The starting design, an antibody Fv of 232 residues, had no reliably modelled position on its target, a bacterial response regulatory domain-containing protein. All structures and binding effects were computed, not measured.

Target sequence: MKSILIVEDDSFLSDMYQTKFLSAGYDVRVADDGEQCLQALKDGFRPDVMLLDVVMPRMDGIELLAAVKKDDNFKNIPVILLTNLGQESDIKRGMEMGAVDYLVKAHFTPSEVARKVEEIMKTRG

Starting design: VH: QVQLQQSGAELMNPGASVKISCKSTGYNSIFYKVEWVKQRPGHGLEWMGEILLYVGLVNHNEKFKGKAIFTADASSNTAYMELSSLTSEDSAVYYCARDAKKKKEYKEYWGQGTLVTVSA VL: DVLMTQTPLSLPVSLGDQASISCRSSQTFLGYRANIALEWYLQKPGQSPKLLIYKVSERVSGVPDRVSGSGSGTDFTLKISRVEAEDLGVYYCFQYQGSNATFGGGTKLEIK

Co-folded model of the target and the binder:
Amino acid sequence: MKSILIVEDDSFLSDMYQTKFLSAGYDVRVADDGEQCLQALKDGFRPDVMLLDVVMPRMDGIELLAAVKKDDNFKNIPVILLTNLGQESDIKRGMEMGAVDYLVKAHFTPSEVARKVEEIMKTRG
Amino acid sequence: QVQLQQSGAELMNPGASVKISCKSTGYNSIFYKVEWVKQRPGHGLEWMGEILLYVGLVNHNEKFKGKAIFTADASSNTAYMELSSLTSEDSAVYYCARDAKKKKEYKEYWGQGTLVTVSA
Amino acid sequence: DVLMTQTPLSLPVSLGDQASISCRSSQTFLGYRANIALEWYLQKPGQSPKLLIYKVSERVSGVPDRVSGSGSGTDFTLKISRVEAEDLGVYYCFQYQGSNATFGGGTKLEIK
């Protein structure tokens, strides 16, 4: 069973992603912010992939990515950024910091996001 | 209950250095940022920078780069700010602050402030 | 660097008046960043600052409904519909964009 950690502060959107990944057979954990995310990892949850929304208050997804990649225990977890239109500079920074890919929310339904995550993870083996 | 306890007031000579502590109690996480804010008498608030306790990741206001150094000891839930080469311009109250999410609500906690007085 | 300009610097009122405080940023926040970047604080004499509003318009728990925030782009406003004594003090707007954060210069809300 594959596992995913979804980091998203909008509870309506995170519920939709959780539903789609559960239906796809994932073990799903949702974090509302960076603190919850880091706590879940510290508590021993080791996702096969993280889906990380960039737009979040106070500790945005780029800062959270930096924290994950700086920790020797977590830096190898694949991170896919979930972004909005107009975030090209954030995407560039995130990819330079070691995100494995990004998805622009306006281009995909939650079902299509789940399928794209599957495709990205297949090419990484 | 969460509390931020800052170290006590400091009376300093010009050219000296001072290190201010900010200890968080009543919360079992180290996965938060501590922000530092300066307020000179009769002036507004100035954001100095922040540190993420967990990994020691620092963001500076460029104005304070070289003046203030931020460090943390995650094992004791304590953040530190060191001010160097003190002048009268550094006489101020210095606050630490952090935020925490409780359910759907944001809360922000502030230390009581640390008065630093640099003698003329 | 983002500069935050508050007006007025001093706002004398009578209790029960409406108060309005303006904050202008030197940079346009793109829509989603405006929704997460702008906060309002109140500092009373001898006290630490207290967060009132985050994400432009979201009230912190315990902040009364008479206090509201609004705005977009470069222009943001804090309104108090009926000023009470507990509302007096200095108000600051604050923006945060990752590694850059700035307070406005402050607006003192005081009795005429």
């Amino acid at each position: 069973m594959k596992s995913i950690l979804i980091v998203e502060d909008d509870s309506f959107l995170s519920d939709m992603y959780q539903t789609k990944f559960l239906s796809a057979g994932y073990d799903v954990r949702v974090a509302d912010d960076g603190e919850q995310c880091l706590q879940a990892l510290k508590d021993g949850f080791r996702p096969d992939v993280m889906l990380l929304d960039v737009v979040m208050p106070r500790m945005d997804g780029i800062e959270l990515l930096a924290a994950v990649k700086k920790d020797d225990n977590f830096k190898n977890i694949p991170v896919i950024l979930l972004t909005n239109l107009g975030q090209e500079s954030d995407i560039k920074r995130g990819m330079e910091m070691g995100a494995v890919d990004y998805l622009v929310k306006a281009h995909f339904t939650p079902s299509e996001v789940a399928r794209k995550v599957e495709e990205i993870m297949k090419t990484r083996g | 209950q969460v509390q931020l306890q800052q170290s006590g007031a400091e009376l300093m000579n010009p050219g000296a250095s001072v290190k201010i502590s900010c200890k968080s109690t009543g919360y079992n996480s180290i996965f938060y940022k501590v922000e530092w804010v300066k307020q000179r008498p009769g002036h507004g608030l100035e954001w100095m920078g922040e540190i993420l306790l967990y990994v020691g990741l620092v963001n500076h206001n460029e104005k304070f780069k070289g003046k203030a150094i931020f460090t943390a000891d995650a094992s004791s839930n304590t953040a530190y700010m060191e001010l160097s080469s003190l002048t009268s311009e550094d006489s101020a109250v210095y606050y630490c602050a952090r935020d925490a999410k409780k359910k759907k609500e944001y809360k922000e906690y502030w230390g009581q402030g640390t008065l630093v007085t640099v003698s003329a | 660097d983002v500069l935050m300009t508050q007006t007025p610097l001093s706002l004398p009122v009578s209790l029960g008046d409406q108060a309005s405080i303006s904050c202008r940023s030197s940079q346009t926040f793109l829509g989603y960043r405006a929704n997460i970047a702008l906060e309002w604080y109140l500092q009373k004499p001898g006290q630490s600052p207290k967060l009132l509003i985050y994400k432009v318009s979201e009230r912190v728990s315990g902040v009364p409904d008479r206090v509201s925030g609004s705005g977009s782009g470069t222009d943001f406003t804090l309104k108090i519909s009926r000023v009470e004594a507990e509302d007096l003090g200095v108000y600051y707007c604050f923006q945060y964009q990752g590694s850059n954060a700035t307070f406005g210069g402050g607006t003192k809300l005081e009795i005429k």

Residues are numbered sequentially along each chain, with binder residues marked VH or VL. The parent sequence is the best design at each stage.

## Variant 1

VH F31Y, VH Y54N and VL L30F altered CDR-H1, CDR-H2 and CDR-L1, none of which had defined contacts. Together they were predicted to be detrimental to binding and were discarded. The variant also lacked a reliable pose, leaving the decline unexplained.

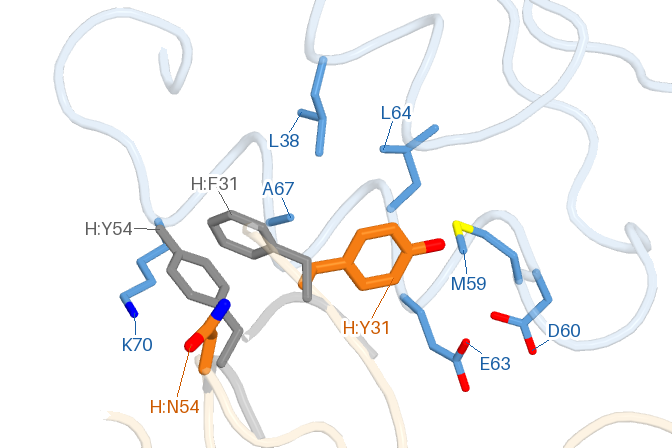
VH F31Y and Y54N near target L38, M59, E63 and A67, with the parent overlaid on the variant's pose (old side chains gray, new orange, target residues blue). In every panel, a dashed line is a polar contact in that particular model; the text goes by what most predictions agree on, which may be fewer bonds.

## Variant 2

VL I36K put a positive charge at a CDR-L1 position with no assignable contacts. When it was introduced into the parent sequence, predicted binding was weakened. No dependable pose emerged to suggest why, and the variant was dropped.

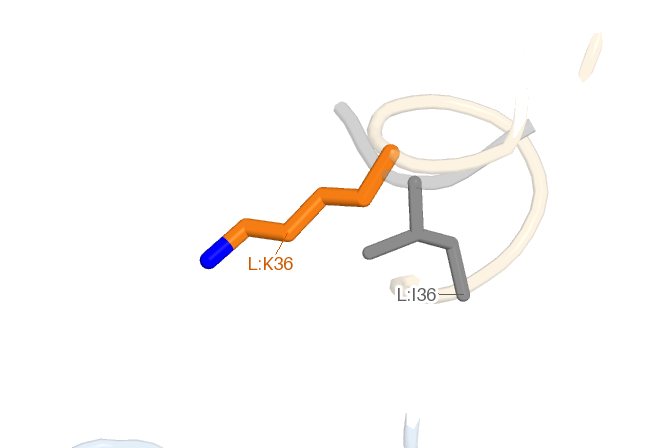
VL I36K, with the parent overlaid on the variant's pose and no target residue close enough to draw.

## Variant 3

VH K33N removed a positive charge from CDR-H1, and VL G98E added a negative one to CDR-L3. Neither original residue had an identifiable partner. With both substitutions, the binder was expected to bind less avidly. Its placement remained uncertain, and the starting design stayed the parent.

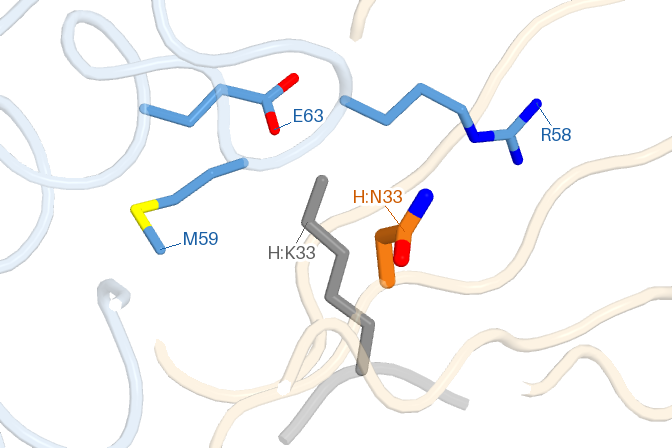
VH K33N with target R58, M59 and E63.

## Variant 4

VH D99L in CDR-H3 and VL F29Y in CDR-L1 replaced residues without defined contacts. The computed outcome against the parent sequence was strongly positive, and both were kept.

The Fv now adopted a credible pose, in which VH L99 lay against target R58 and VL Y29 made no consistent contact. Leucine can cover the aliphatic part of an arginine without the cost of burying a carboxylate. This may explain the gain, although neither substitution was tested alone.

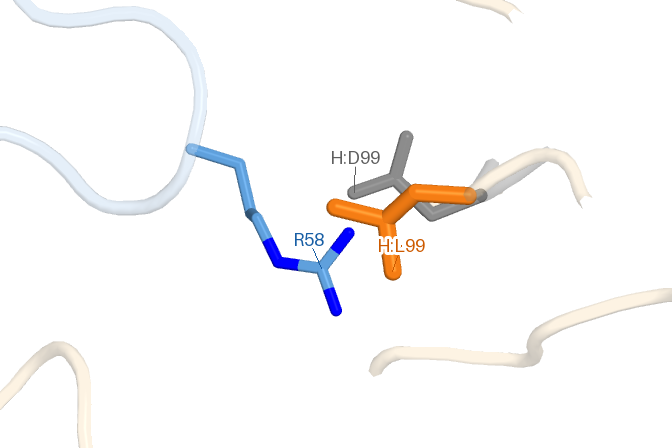
VH D99L with target R58.

## Variant 5

VH E108M replaced a CDR-H3 glutamate that formed a salt bridge with target R58. Predicted binding by this variant surpassed that of the parent sequence, and it was carried forward. The methionine only grazed target R58. Because VH E35 also paired with that arginine, the extra carboxylate may have cost more to desolvate than it returned.

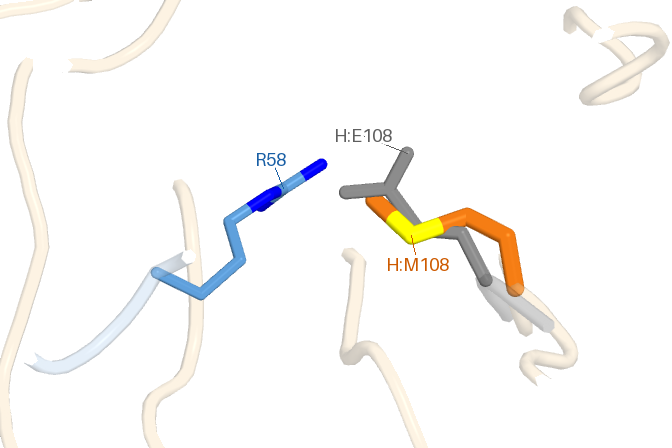
VH E108M with target R58.

## Variant 6

VH V55T changed a CDR-H2 valine resting on the helical target residues A67 and K70. It was predicted to be detrimental and was not kept. Threonine retained both contacts and added a backbone hydrogen bond to target K70, but VH L57 lost its packing against target A67. This patch probably favors a nonpolar side chain over a hydroxyl of similar shape.

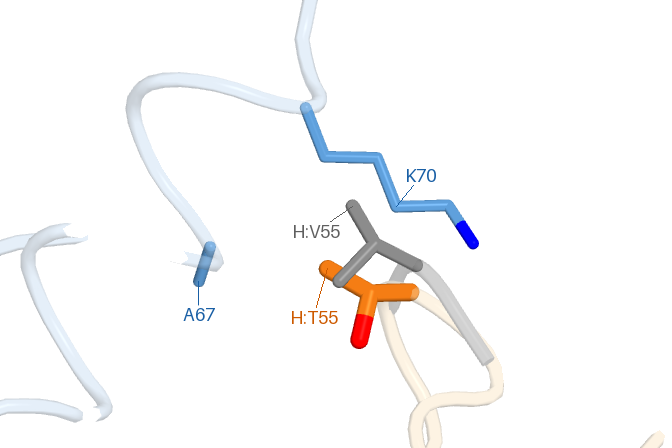
VH V55T with target A67 and K70.

## Variant 7

VH E35D, VH L99Y and VL Y96N all lay around target R58. VH E35 in CDR-H1 formed a salt bridge with it, and VH L99 packed against it. VL Y96 in CDR-L3 also packed there, hydrogen-bonding to its backbone and to target E63. When the substitutions were introduced, modelled binding was essentially unchanged, and the parent sequence was retained.

The salt bridge and packing survived, whereas VL N96 made neither hydrogen bond. Either those bonds contributed little, or another change offset their loss.

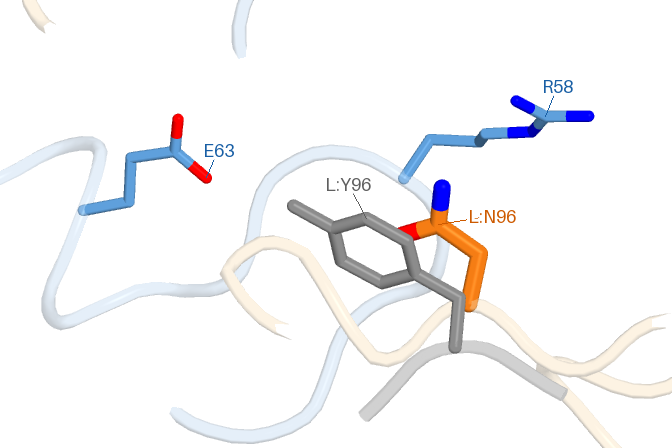
VL Y96N with target R58 and E63.

## Variant 8

VH E35D shortened the acid paired with target R58, while VH N59D replaced a CDR-H2 asparagine hydrogen-bonded to target E63. With this pair, the binder was expected to bind less avidly, and neither was kept.

VH D35 preserved the salt bridge, but VH D59 placed a negative charge beside target E63. New packing of VH K101 on target D32 and VL Y32 on target V55 did not compensate. Repulsion is the likelier cause, since VH E35D had also appeared in the neutral variant 7.

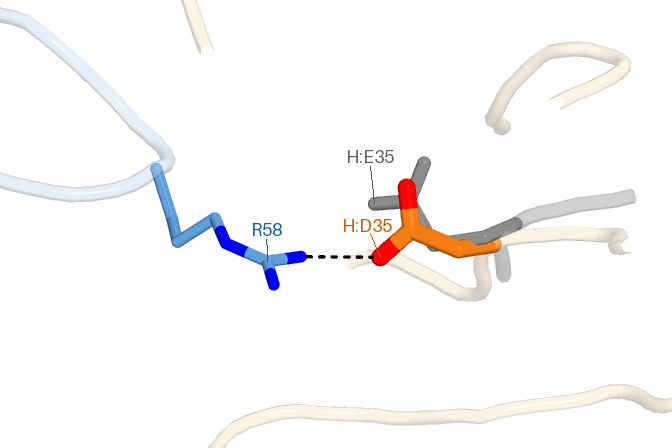
VH E35D with target R58.

## Variant 9

VH Y54F, VH V55E and VL Y96D were combined. VH Y54 had contacted target L38, K42 and D71, hydrogen-bonding to the last. VH V55 had covered target A67 and K70, and VL Y96 had linked target R58 and E63. The computed outcome was strongly negative, and the variant was rejected.

The Fv could no longer be placed reliably. Introducing carboxylates at packing positions and removing a hydrogen-bonding hydroxyl could each have contributed.

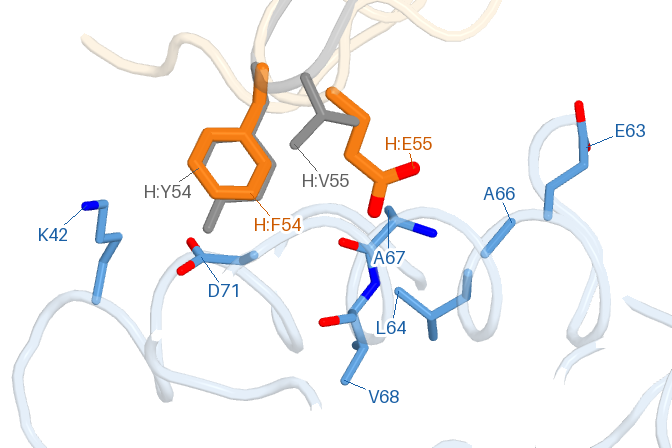
VH Y54F and V55E near target K42, A66, A67 and D71, with the variant overlaid on the parent's pose.

## Variant 10

VL Y32F, I36K and A37V altered CDR-L1. The tyrosine had hydrogen-bonded to target D10, the isoleucine had packed against target V55, and the alanine had no persistent contact. Predicted binding surpassed that of the parent sequence, and all three were adopted.

VL K36 lay along target D9, V55 and P57 and formed a salt bridge with D9. VL F32 brushed target L85, and VL V37 stayed unengaged. Lysine plausibly suited these loops by offering both an aliphatic stem and a charged tip. However, VL I36K alone had been unfavorable in variant 2, so any benefit presumably depended on the established pose or the accompanying substitutions.

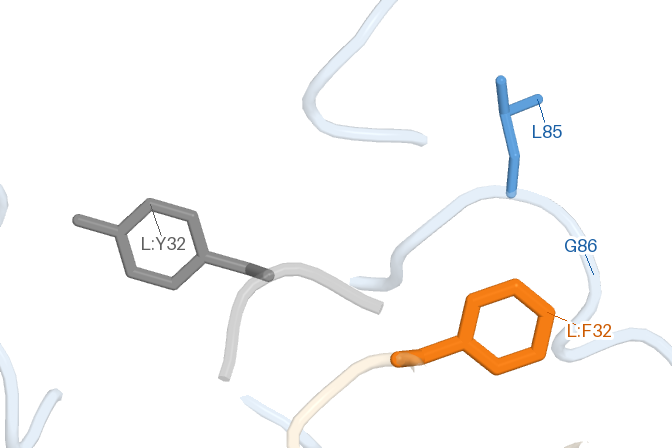
VL Y32F near target L85 and G86, with the parent overlaid on the variant's pose.

## Variant 11

VH F31Y was combined with VL F94P and S99A in CDR-L3. VH F31 had lain against the helical target residues E35, L38, Q39 and K42. VL F94 had grazed target R58, and VL S99 had packed against and hydrogen-bonded to target E63. The set was predicted to be highly detrimental and was discarded.

VH Y31 kept the same partners, but both VL A99 and VL Y96 now lacked hydrogen bonds to target E63. Gains elsewhere, including a salt bridge from VL K36 to target E8, did not compensate. Proline may have distorted CDR-L3, or the added hydroxyl may have fitted the helix poorly.

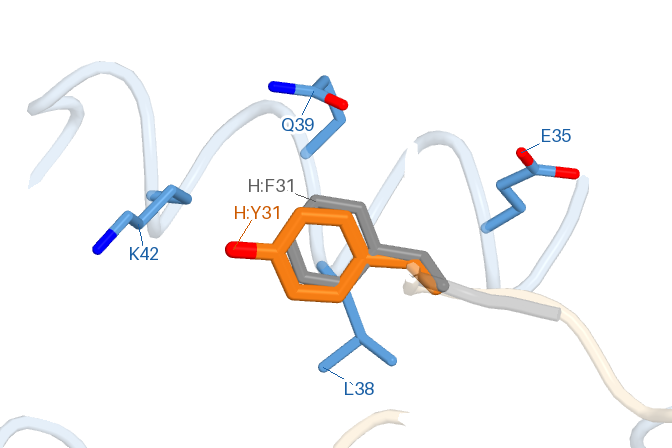
VH F31Y with target E35, L38, Q39 and K42.

## Variant 12

VH F31H replaced the same helix-facing phenylalanine, and VL Y29S replaced a tyrosine with no consistent contact. When they were introduced, predicted binding was greatly weakened, so the parent sequence stood.

VH H31 held target L38 and K42 but lost target E35 and Q39, while VL S29 just reached target G86. VL R33 gained a salt bridge with target D60, but VH Y54 and VL K36 lost packing against target D71 and P57, respectively. The smaller, more polar histidine probably covered the helix less well, although serine may also have loosened CDR-L1.

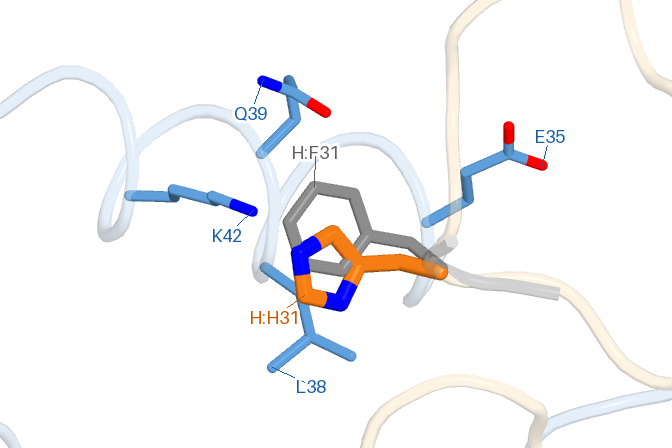
VH F31H with target E35, L38, Q39 and K42.

## Variant 13

VH Y32V in CDR-H1 and VH L53P in CDR-H2 changed residues that did not steadily touch the target. With both, the binder was expected to bind more avidly, and they were carried forward.

VH V32 now met target E35. VH P53 made no lasting contact, but its neighbor VH Y54 gained packing against target A67. The pair may have settled these loops against the target helices, though their separate effects were not resolved.

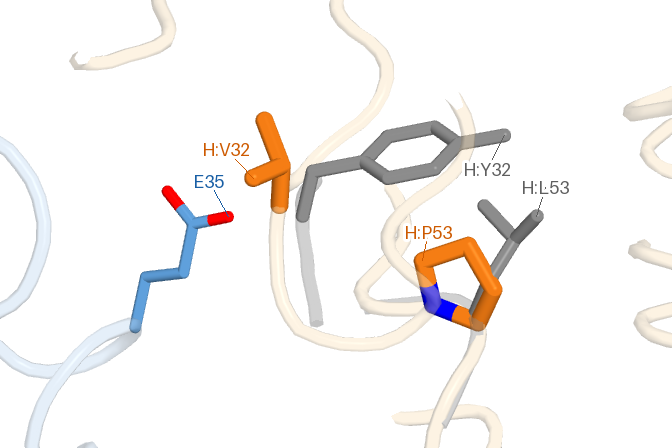
VH Y32V and L53P with target E35.

## Variant 14

VL R33Y replaced a CDR-L1 arginine that rested on target V55 and formed a salt bridge with target D90. VL S99G removed a serine that by now only skimmed target E63. The computed outcome was flat, and neither was adopted.

VL Y33 covered target V55 and L85, perhaps trading the salt bridge for comparable nonpolar contact. Other shifts included a new salt bridge between VH K104 and target D32 and a lost hydrogen bond from VL K36 to the target V55 backbone.

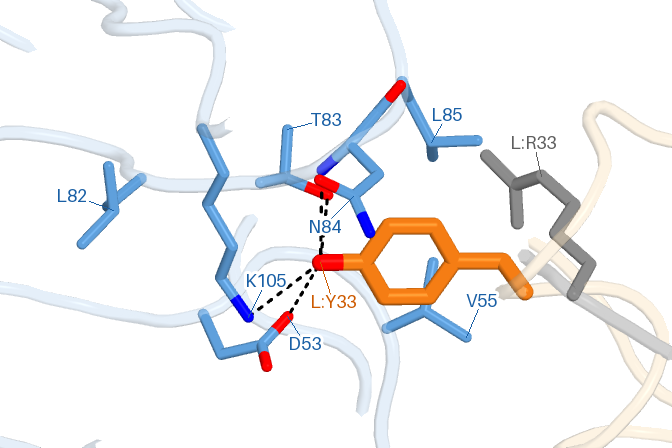
VL R33Y near target D53, V55, N84, L85 and K105.

## Variant 15

VH G56E added an acid at a CDR-H2 position without a stable target contact. Predicted binding resembled that of the parent sequence, which was retained. The glutamate also found no partner, which probably explains its small effect.

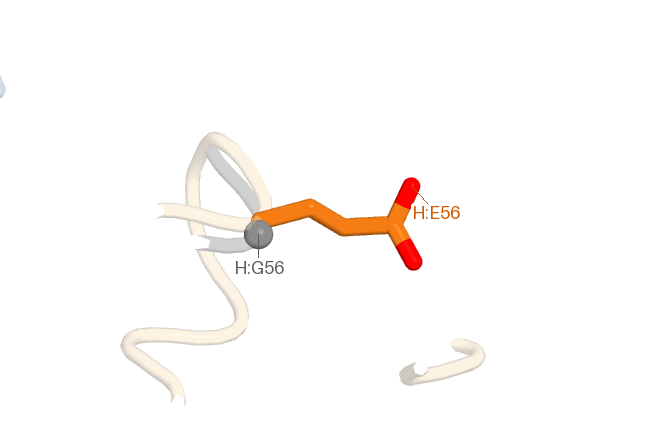
VH G56E, with no target residue close enough to draw.

## Final design and target preferences

Variant 13 was the best design, with a confidently modelled interface and far better predicted binding than the start. It carried VH Y32V, L53P, D99L and E108M, together with VL F29Y, Y32F, I36K and A37V.

Final design: VH: QVQLQQSGAELMNPGASVKISCKSTGYNSIFVKVEWVKQRPGHGLEWMGEILPYVGLVNHNEKFKGKAIFTADASSNTAYMELSSLTSEDSAVYYCARLAKKKKEYKMYWGQGTLVTVSA VL: DVLMTQTPLSLPVSLGDQASISCRSSQTYLGFRANKVLEWYLQKPGQSPKLLIYKVSERVSGVPDRVSGSGSGTDFTLKISRVEAEDLGVYYCFQYQGSNATFGGGTKLEIK

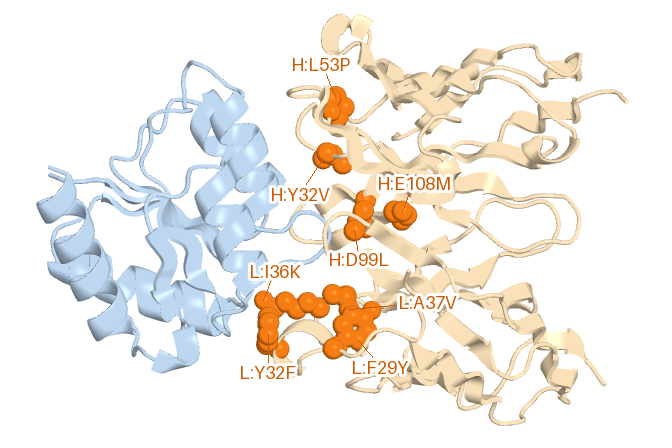
The final complex, with the target pale blue, the binder pale orange and side chains differing from the start as orange spheres.

The predictions favored a mixed pocket around target R58, with acids at VH E35 and VL E39, a hydrogen bond from framework VL Y41, and packing from VH L99 and VL Y96. More acid was not better there, as the preferred designs had nonpolar residues at VH 99 and 108. Nearby, target E63 was matched by the basic VH K33 and the neutral amide of VH N59.

On the target helices, the favored side chains were aromatic or aliphatic: VH F31 over target L38 and its neighbors, and VH Y54, V55 and L57 around target A67. On the target loops, VL F32 covered target V55 and L85, while positive charges met aspartates. VL K36 paired with target D9 and D53, VL K55 with target D9, and VH K101 with target D32. VL R33 paired with target D90, although a tyrosine-bearing variant fared about as well.

The predictions argued against polar replacements for VH V55. Less certainly, because these changes came only in combinations, they also disfavored replacing VH F31, placing acids near target E63 at VH 59 or VL 96, and introducing proline at VL 94.